A nanobody against an archaeal NusA

How do you grip a surface where positive charges, negative charges and hydrophobic side chains sit side by side? Each polar group a binder covers gives up water and needs a partner in return, and each hydrophobic contact has to fit. That is the problem posed by our target, the probable transcription termination protein NusA from a Candidatus Aenigmatarchaeota archaeon, or possibly one domain of it.

The target sequence is: MTIRLNTEAIRIVALFEQITGVAVKDCITDNDSVYFLVEPKKLGLAIGKGGVTIKTLKKMLGREIKVFEYADTPQGLIKNLIPQAREIKINNDQAEIQVNFKDRAAVIGRGGKNINMVKEFLYRMFKIKDIRLR

Our starting nanobody, of 118 residues, is: QVQLVESGGGLVQAGGSLRLSCAASRSIFGASRMGWYRQAPGKQRELVADITWYGSTDYADSVKGRFTIARDNAKNTAYLQMNSLKPEDTAVYYCNAKLVIRPDRNLWGQGTQVTVSS

Predicted starting complex, target first:
């Protein structure tokens, strides 16, 4: 499978990289949100002091913005995308992720929006097709 | 509850084209994947193509370059454009939707017959 950014995402990534100085590994967009996957250990630079850099980008794009660190293992990426994850088991193209019951709703997000974004990054980066929350 | 309704199957000569549609009976905002599987007589059901909410696609090697999957999230519908059809493509084609909120809950259509004659 080949990961391709559409024209909108290419423009958004270029703007993000110019403003933050941080390289983007991947970008997912929808009508009201933009999600960035950035080089490891660069999250603080991307956010900026007091969140000012992200606030500037939010104004310019008119969308909510979330930024996550890339990791070169499925487990590492899951932990970066879902900080609430406790135990992570990867079996072929499936991931089982333990989260406390109190955190389950936040991990899923309204209408499944958050977990949908998580699944998309994991599929693009590691070909994981299914995620199960325990 | 939510049901998947397939359409567009039928009989076509080799080299021809068909377009399958799969519509959900109500909104499936949580469907992370929609796709098509097929089952020929005496064979196991196999993935043909699927597509994520954000448009990432996966195709069986046997259909790459000939089939194209798309989805319209506003209409809760997936489409499979099948070009350059071969007799080997003859099968019942099943629509599938995987829900993110309940990962053990897959929705399946009843299937639509595609028959490709020589």

Every structure and binding verdict here comes from computation, with no experiment behind it. Numbering runs sequentially along each chain and follows no antibody scheme. A script picks replacements in the binder, and each candidate is built on and compared with the best design so far, the reference.

We begin in CDR2, where D50 just grazes the target's K129. D50→N, applied to this binder, is predicted to yield a much looser binder of the target. No reliable pose emerges. Asparagine keeps the size but drops the charge, so attraction to that lysine may matter more than the faint contact suggests.

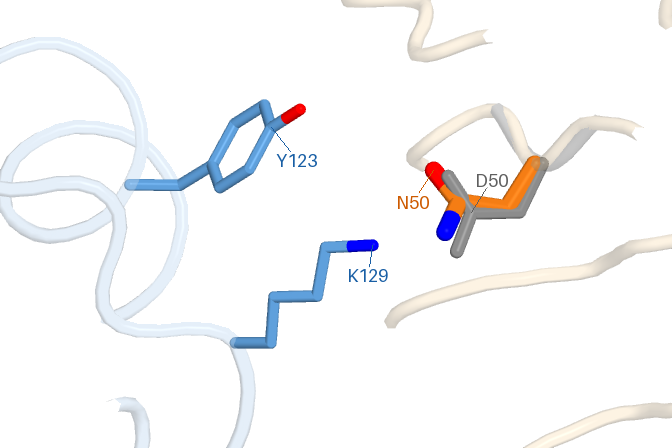
D50→N laid onto the earlier pose near target Y123 and K129, with the old side chain gray, the new one orange and target residues blue. In every panel, a dashed line is a polar contact in that particular model; the discussion ignores those that don't recur across predictions.

Nearby, the binder's T52 hydrogen-bonds to the target's E120, and we try T52→K. What this does, basically, is reduce predicted binding sharply. The complex has no dependable geometry. Lysine beside glutamate sounds attractive, but it is probably too long to stand in for a short hydroxyl, and the target's K119 and R124 are close.

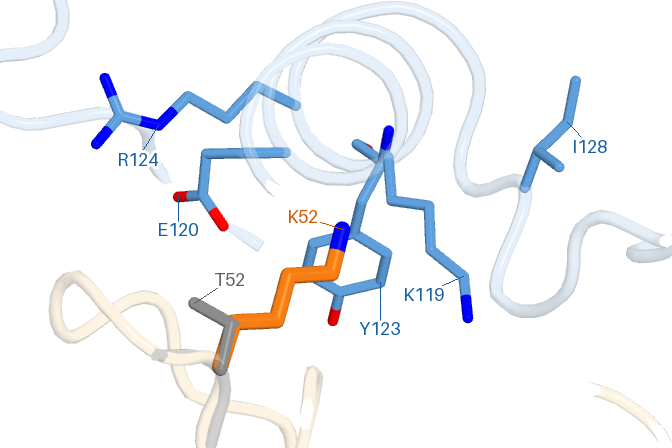
T52→K laid onto the earlier pose near target K119, E120 and R124.

In CDR3, V100 rests against the target's I115 and K119. Computed for V100→Y: weaker binding to the target. Without a trustworthy pose, we can only suspect that the ring is too bulky here.

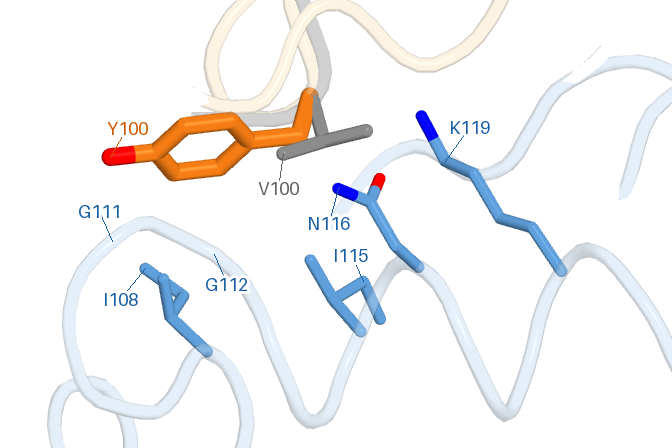
V100→Y with target I108, I115 and K119.

Now to CDR1, where S32 lies against the target's K119 and hydrogen-bonds to it. S32→T yields a looser binder, by prediction, and its placement is uncertain. The hydroxyl survives, so perhaps a branch so near the backbone crowds the site.

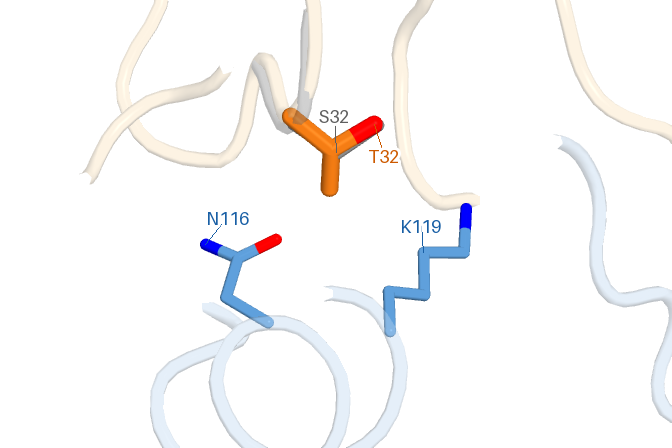
S32→T with target N116 and K119.

The next candidate combines S32→Y, R33→F and I101→S. S32 has its bond to the target's K119, R33 leans on the like-charged K129, and I101 skims the target's G111 and G112. Together they reduce modelled binding, and no convincing pose forms. Two new rings might overcrowd CDR1, but we cannot single out any replacement.

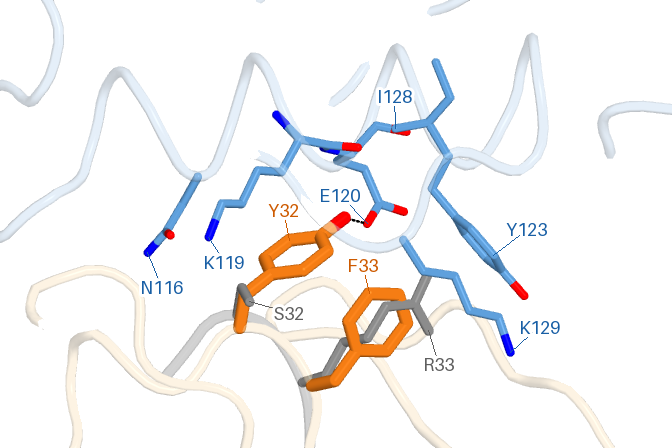
S32→Y and R33→F with target K119, Y123 and K129.

The binder's S56 hydrogen-bonds to the target's E120 and sits against Y123. Computed for S56→G: much weaker binding, with no settled pose. Glycine leaves no side chain to meet the target, and may also make the loop floppier.

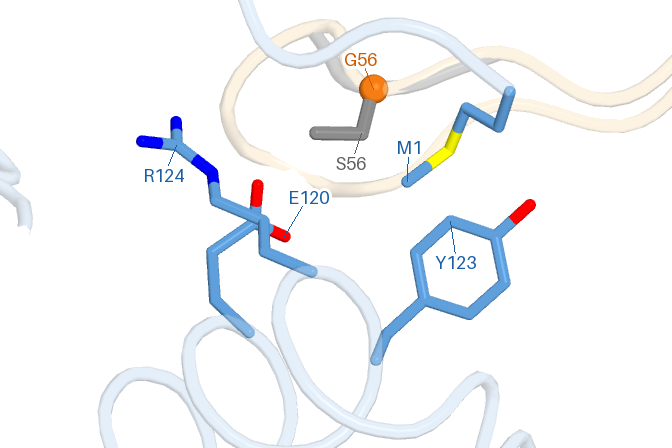
S56→G laid onto the earlier pose near target E120, Y123 and R124.

Now take F29→S, T52→S and I101→D together. F29 brushes the target's G111 and N116, T52 bonds to E120, and I101 brushes G111 and G112. This set is predicted to yield a tighter binder, and all three carry into the new reference. S29 nestles against the target's G111, S52 keeps the E120 bond, and D101 just reaches the target's R104. Shedding two underused hydrophobic groups and placing an acid near arginine could both help, though the credit stays shared.

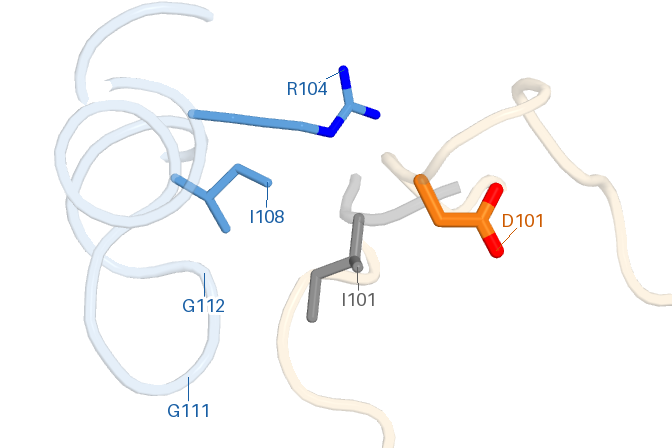
I101→D with target R104, G111 and G112.

Back at the binder's V100, which started out against the target's I115 and K119, we try V100→F. What it does is reduce expected binding. The ring lies on the target's I108 and I115, away from K119. Hydrophobic partners are available, then, but the shape seems to suit valine better.

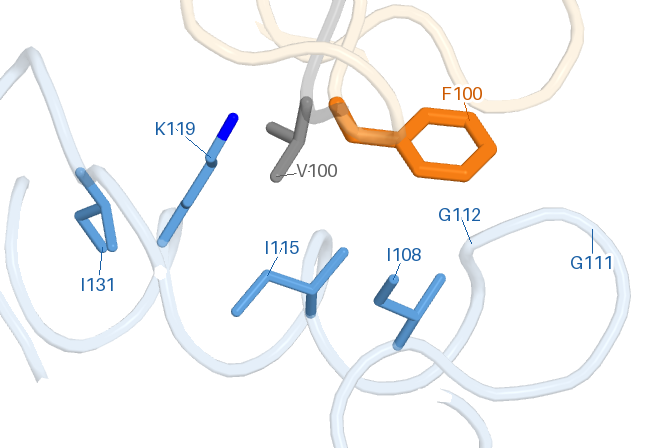
V100→F with target I108, I115 and K119.

Next come A31→S, S52→D and D104→Q. The binder's A31 and D104 lightly touch the target's N116 and R132, respectively, while S52 bonds to E120. Computed for the trio: much weaker binding. No pose is credible. An aspartate facing E120 should be repelled, which makes it a suspect, although it is never tested alone.

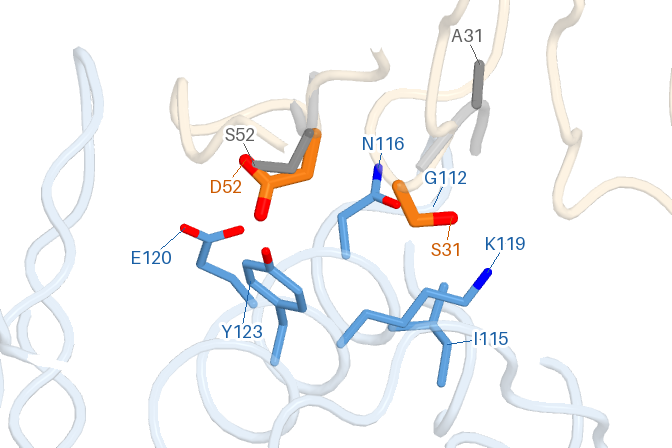
A31→S and S52→D laid onto the earlier pose near target N116, K119 and E120.

Consider G30→L, Y54→R and D101→E. G30 shares a backbone hydrogen bond with the target's G111, Y54 covers I28, N116, M117 and E120, and D101 grazes R104. Applied together, they are predicted to yield a much looser binder, whose position is unresolved. Losing the tyrosine's broad face could be costly, but the three effects are entangled.

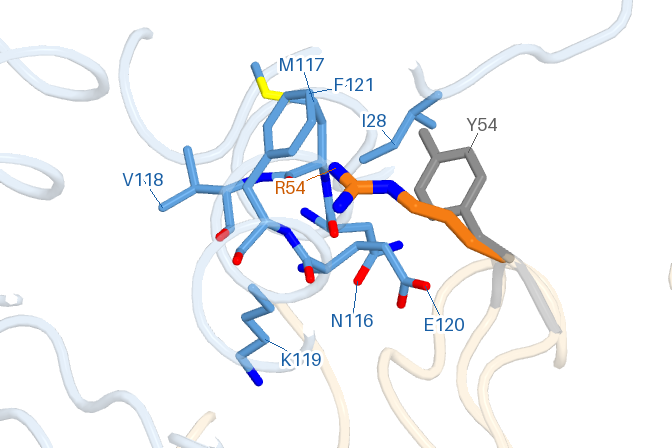
Y54→R laid onto the earlier pose near target I28, N116, M117 and E120.

The binder's S32 still bonds to the target's K119 when we try S32→A. Basically, this cuts predicted binding steeply and leaves no reliable pose. Only a hydroxyl has gone, which suggests that this position needs a polar group.

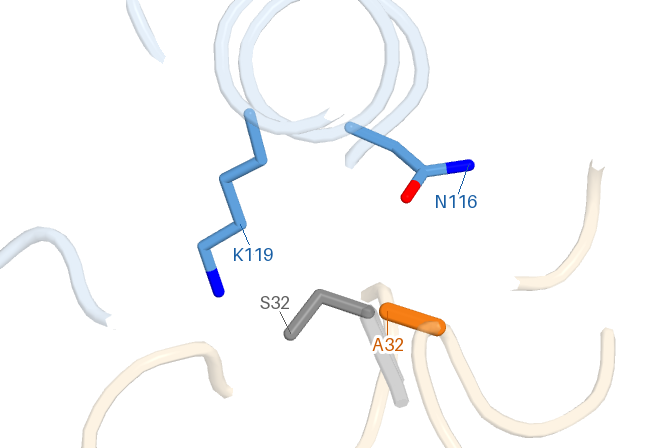
S32→A with target N116 and K119.

Now G30→L comes alone, at the glycine whose backbone bonds to the target's G111. Computed here: essentially unaltered binding, so the reference stays. Leucine lies over the target's G111 and G112, while the backbone bond and the binder's S29 packing disappear, apparently an even trade. The earlier triple's loss therefore probably involves Y54→R, D101→E or both.

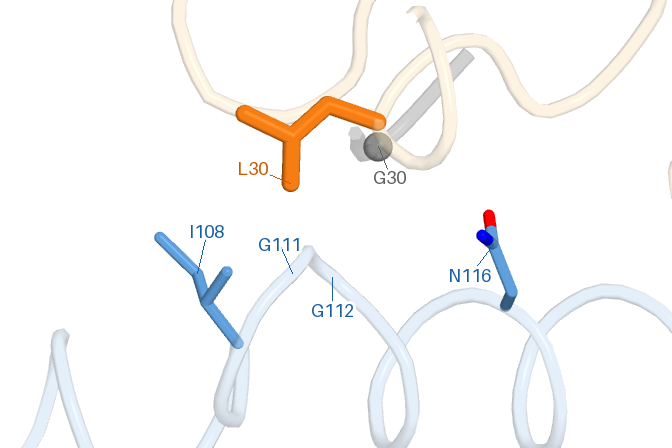
G30→L with target G111, G112 and N116.

In CDR3, R102 sits near the target's R104, positive beside positive. R102→G is predicted to yield a tighter binder and joins the reference. Glycine makes no lasting contact, but its surroundings shift. The binder's V100 forms a backbone hydrogen bond with the target's L133, and R105 forms a salt bridge with the target's D130. S29 trades packing on G111 for a backbone-mediated bond to the target's N116, and S32 loses its K119 bond. Relief of repulsion, perhaps with added flexibility, plausibly lets CDR3 settle along the target's strand.

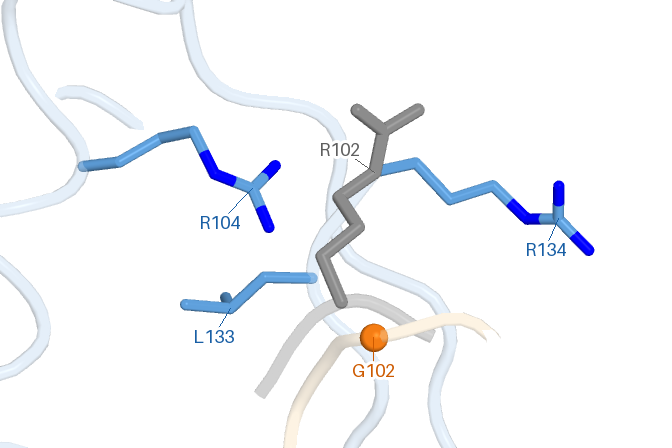
R102→G with target R104, L133 and R134.

The binder's S32 now merely rests on the target's K119, and we try S32→N. What this does is boost modelled binding, so it too is carried forward. Asparagine lies against the target's D130 and I131 and hydrogen-bonds to the I131 backbone. Its amide seems to offer polarity and reach without threonine's early branch or tyrosine's bulk, though those were tried before CDR3 shifted.

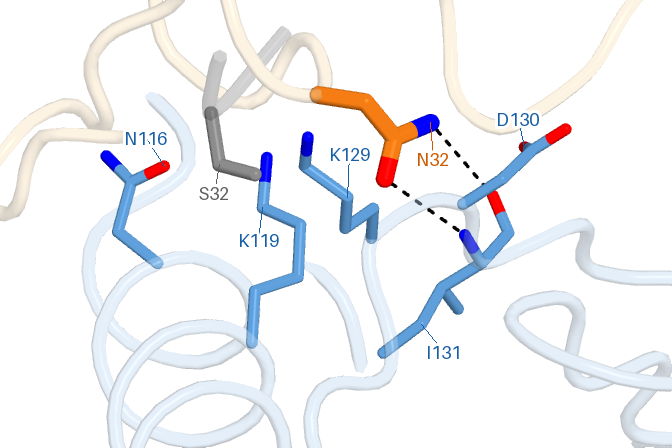
S32→N with target K119, D130 and I131.

We return to the binder's S56, with its bond to the target's E120 and its contact with Y123. Computed for S56→Y: about the same binding, and the reference holds. Tyrosine lies against the target's I28 and E120. The binder's N32 moves from D130 and I131 to the target's N116 and K119, gaining a backbone-mediated bond to N116, and R33 parts from K129. New packing may offset the lost bonds, something glycine could not offer.

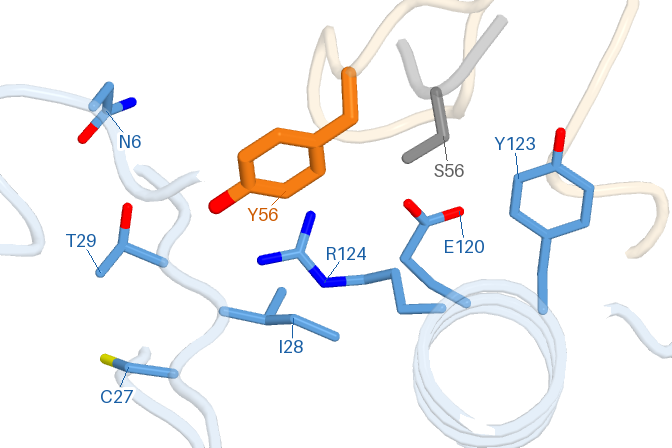
S56→Y with target I28, E120 and Y123.

We try V100→F again, now that the valine's backbone bonds to the target's L133. It is predicted to yield a much looser binder. The ring touches the target's I115, the L133 bond is gone, and the binder's N32 picks up contact with K119. The extra bulk probably pushes CDR3 off the strand.

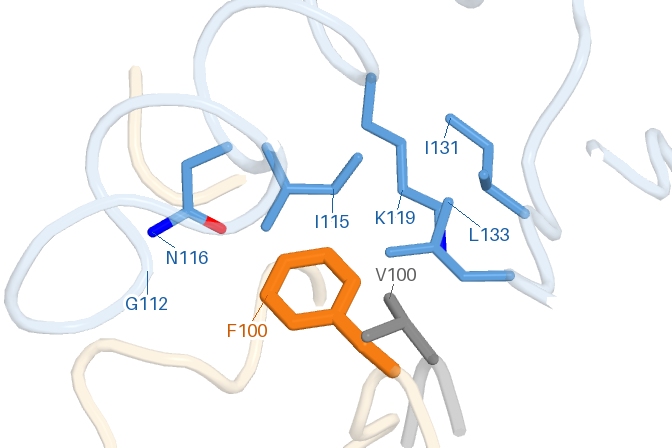
V100→F with target I115, I131 and L133.

The best design overall thus carries F29→S, S32→N, T52→S, I101→D and R102→G. It is predicted to bind far better than the starting nanobody, with moderate confidence in the modelled interface.

Its sequence is: QVQLVESGGGLVQAGGSLRLSCAASRSISGANRMGWYRQAPGKQRELVADISWYGSTDYADSVKGRFTIARDNAKNTAYLQMNSLKPEDTAVYYCNAKLVDGPDRNLWGQGTQVTVSS

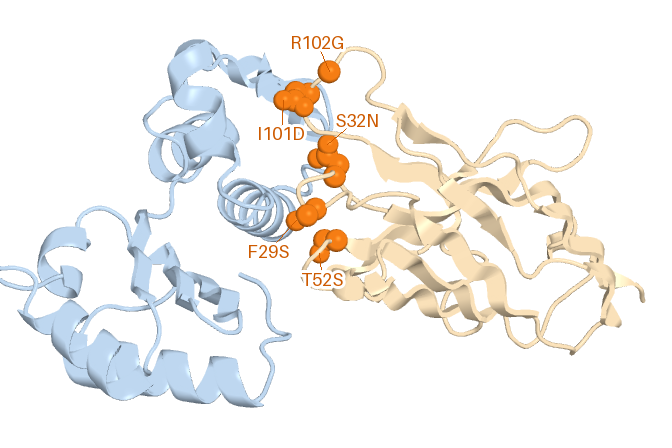
The whole final complex, with the target pale blue, the binder pale orange and side chains that differ from the start as orange spheres.

So what does this target want? In CDR2, the predictions favor acids at binder positions 50 and 58, both paired with the target's K129 in the final model, and a small hydroxyl at 52 for E120. Position 56 needs a side chain, with serine and tyrosine doing equally well. The binder's W53 and Y54 supply aromatic cover for the target's N116, and Y54 also reaches I28 and bonds to the target's D30.

Along the target's strand, they favor asparagine at binder position 32 for the I131 backbone, a compact valine at 100 for backbone pairing with L133, and arginine at 105 for D130. Near the target's R104, they favor aspartate at 101, which ends up in a salt bridge, and glycine in place of arginine at 102. They argue against rings at 100, alanine or threonine at 32, glycine at 56, lysine and probably aspartate at 52, and neutralizing the acid at 50.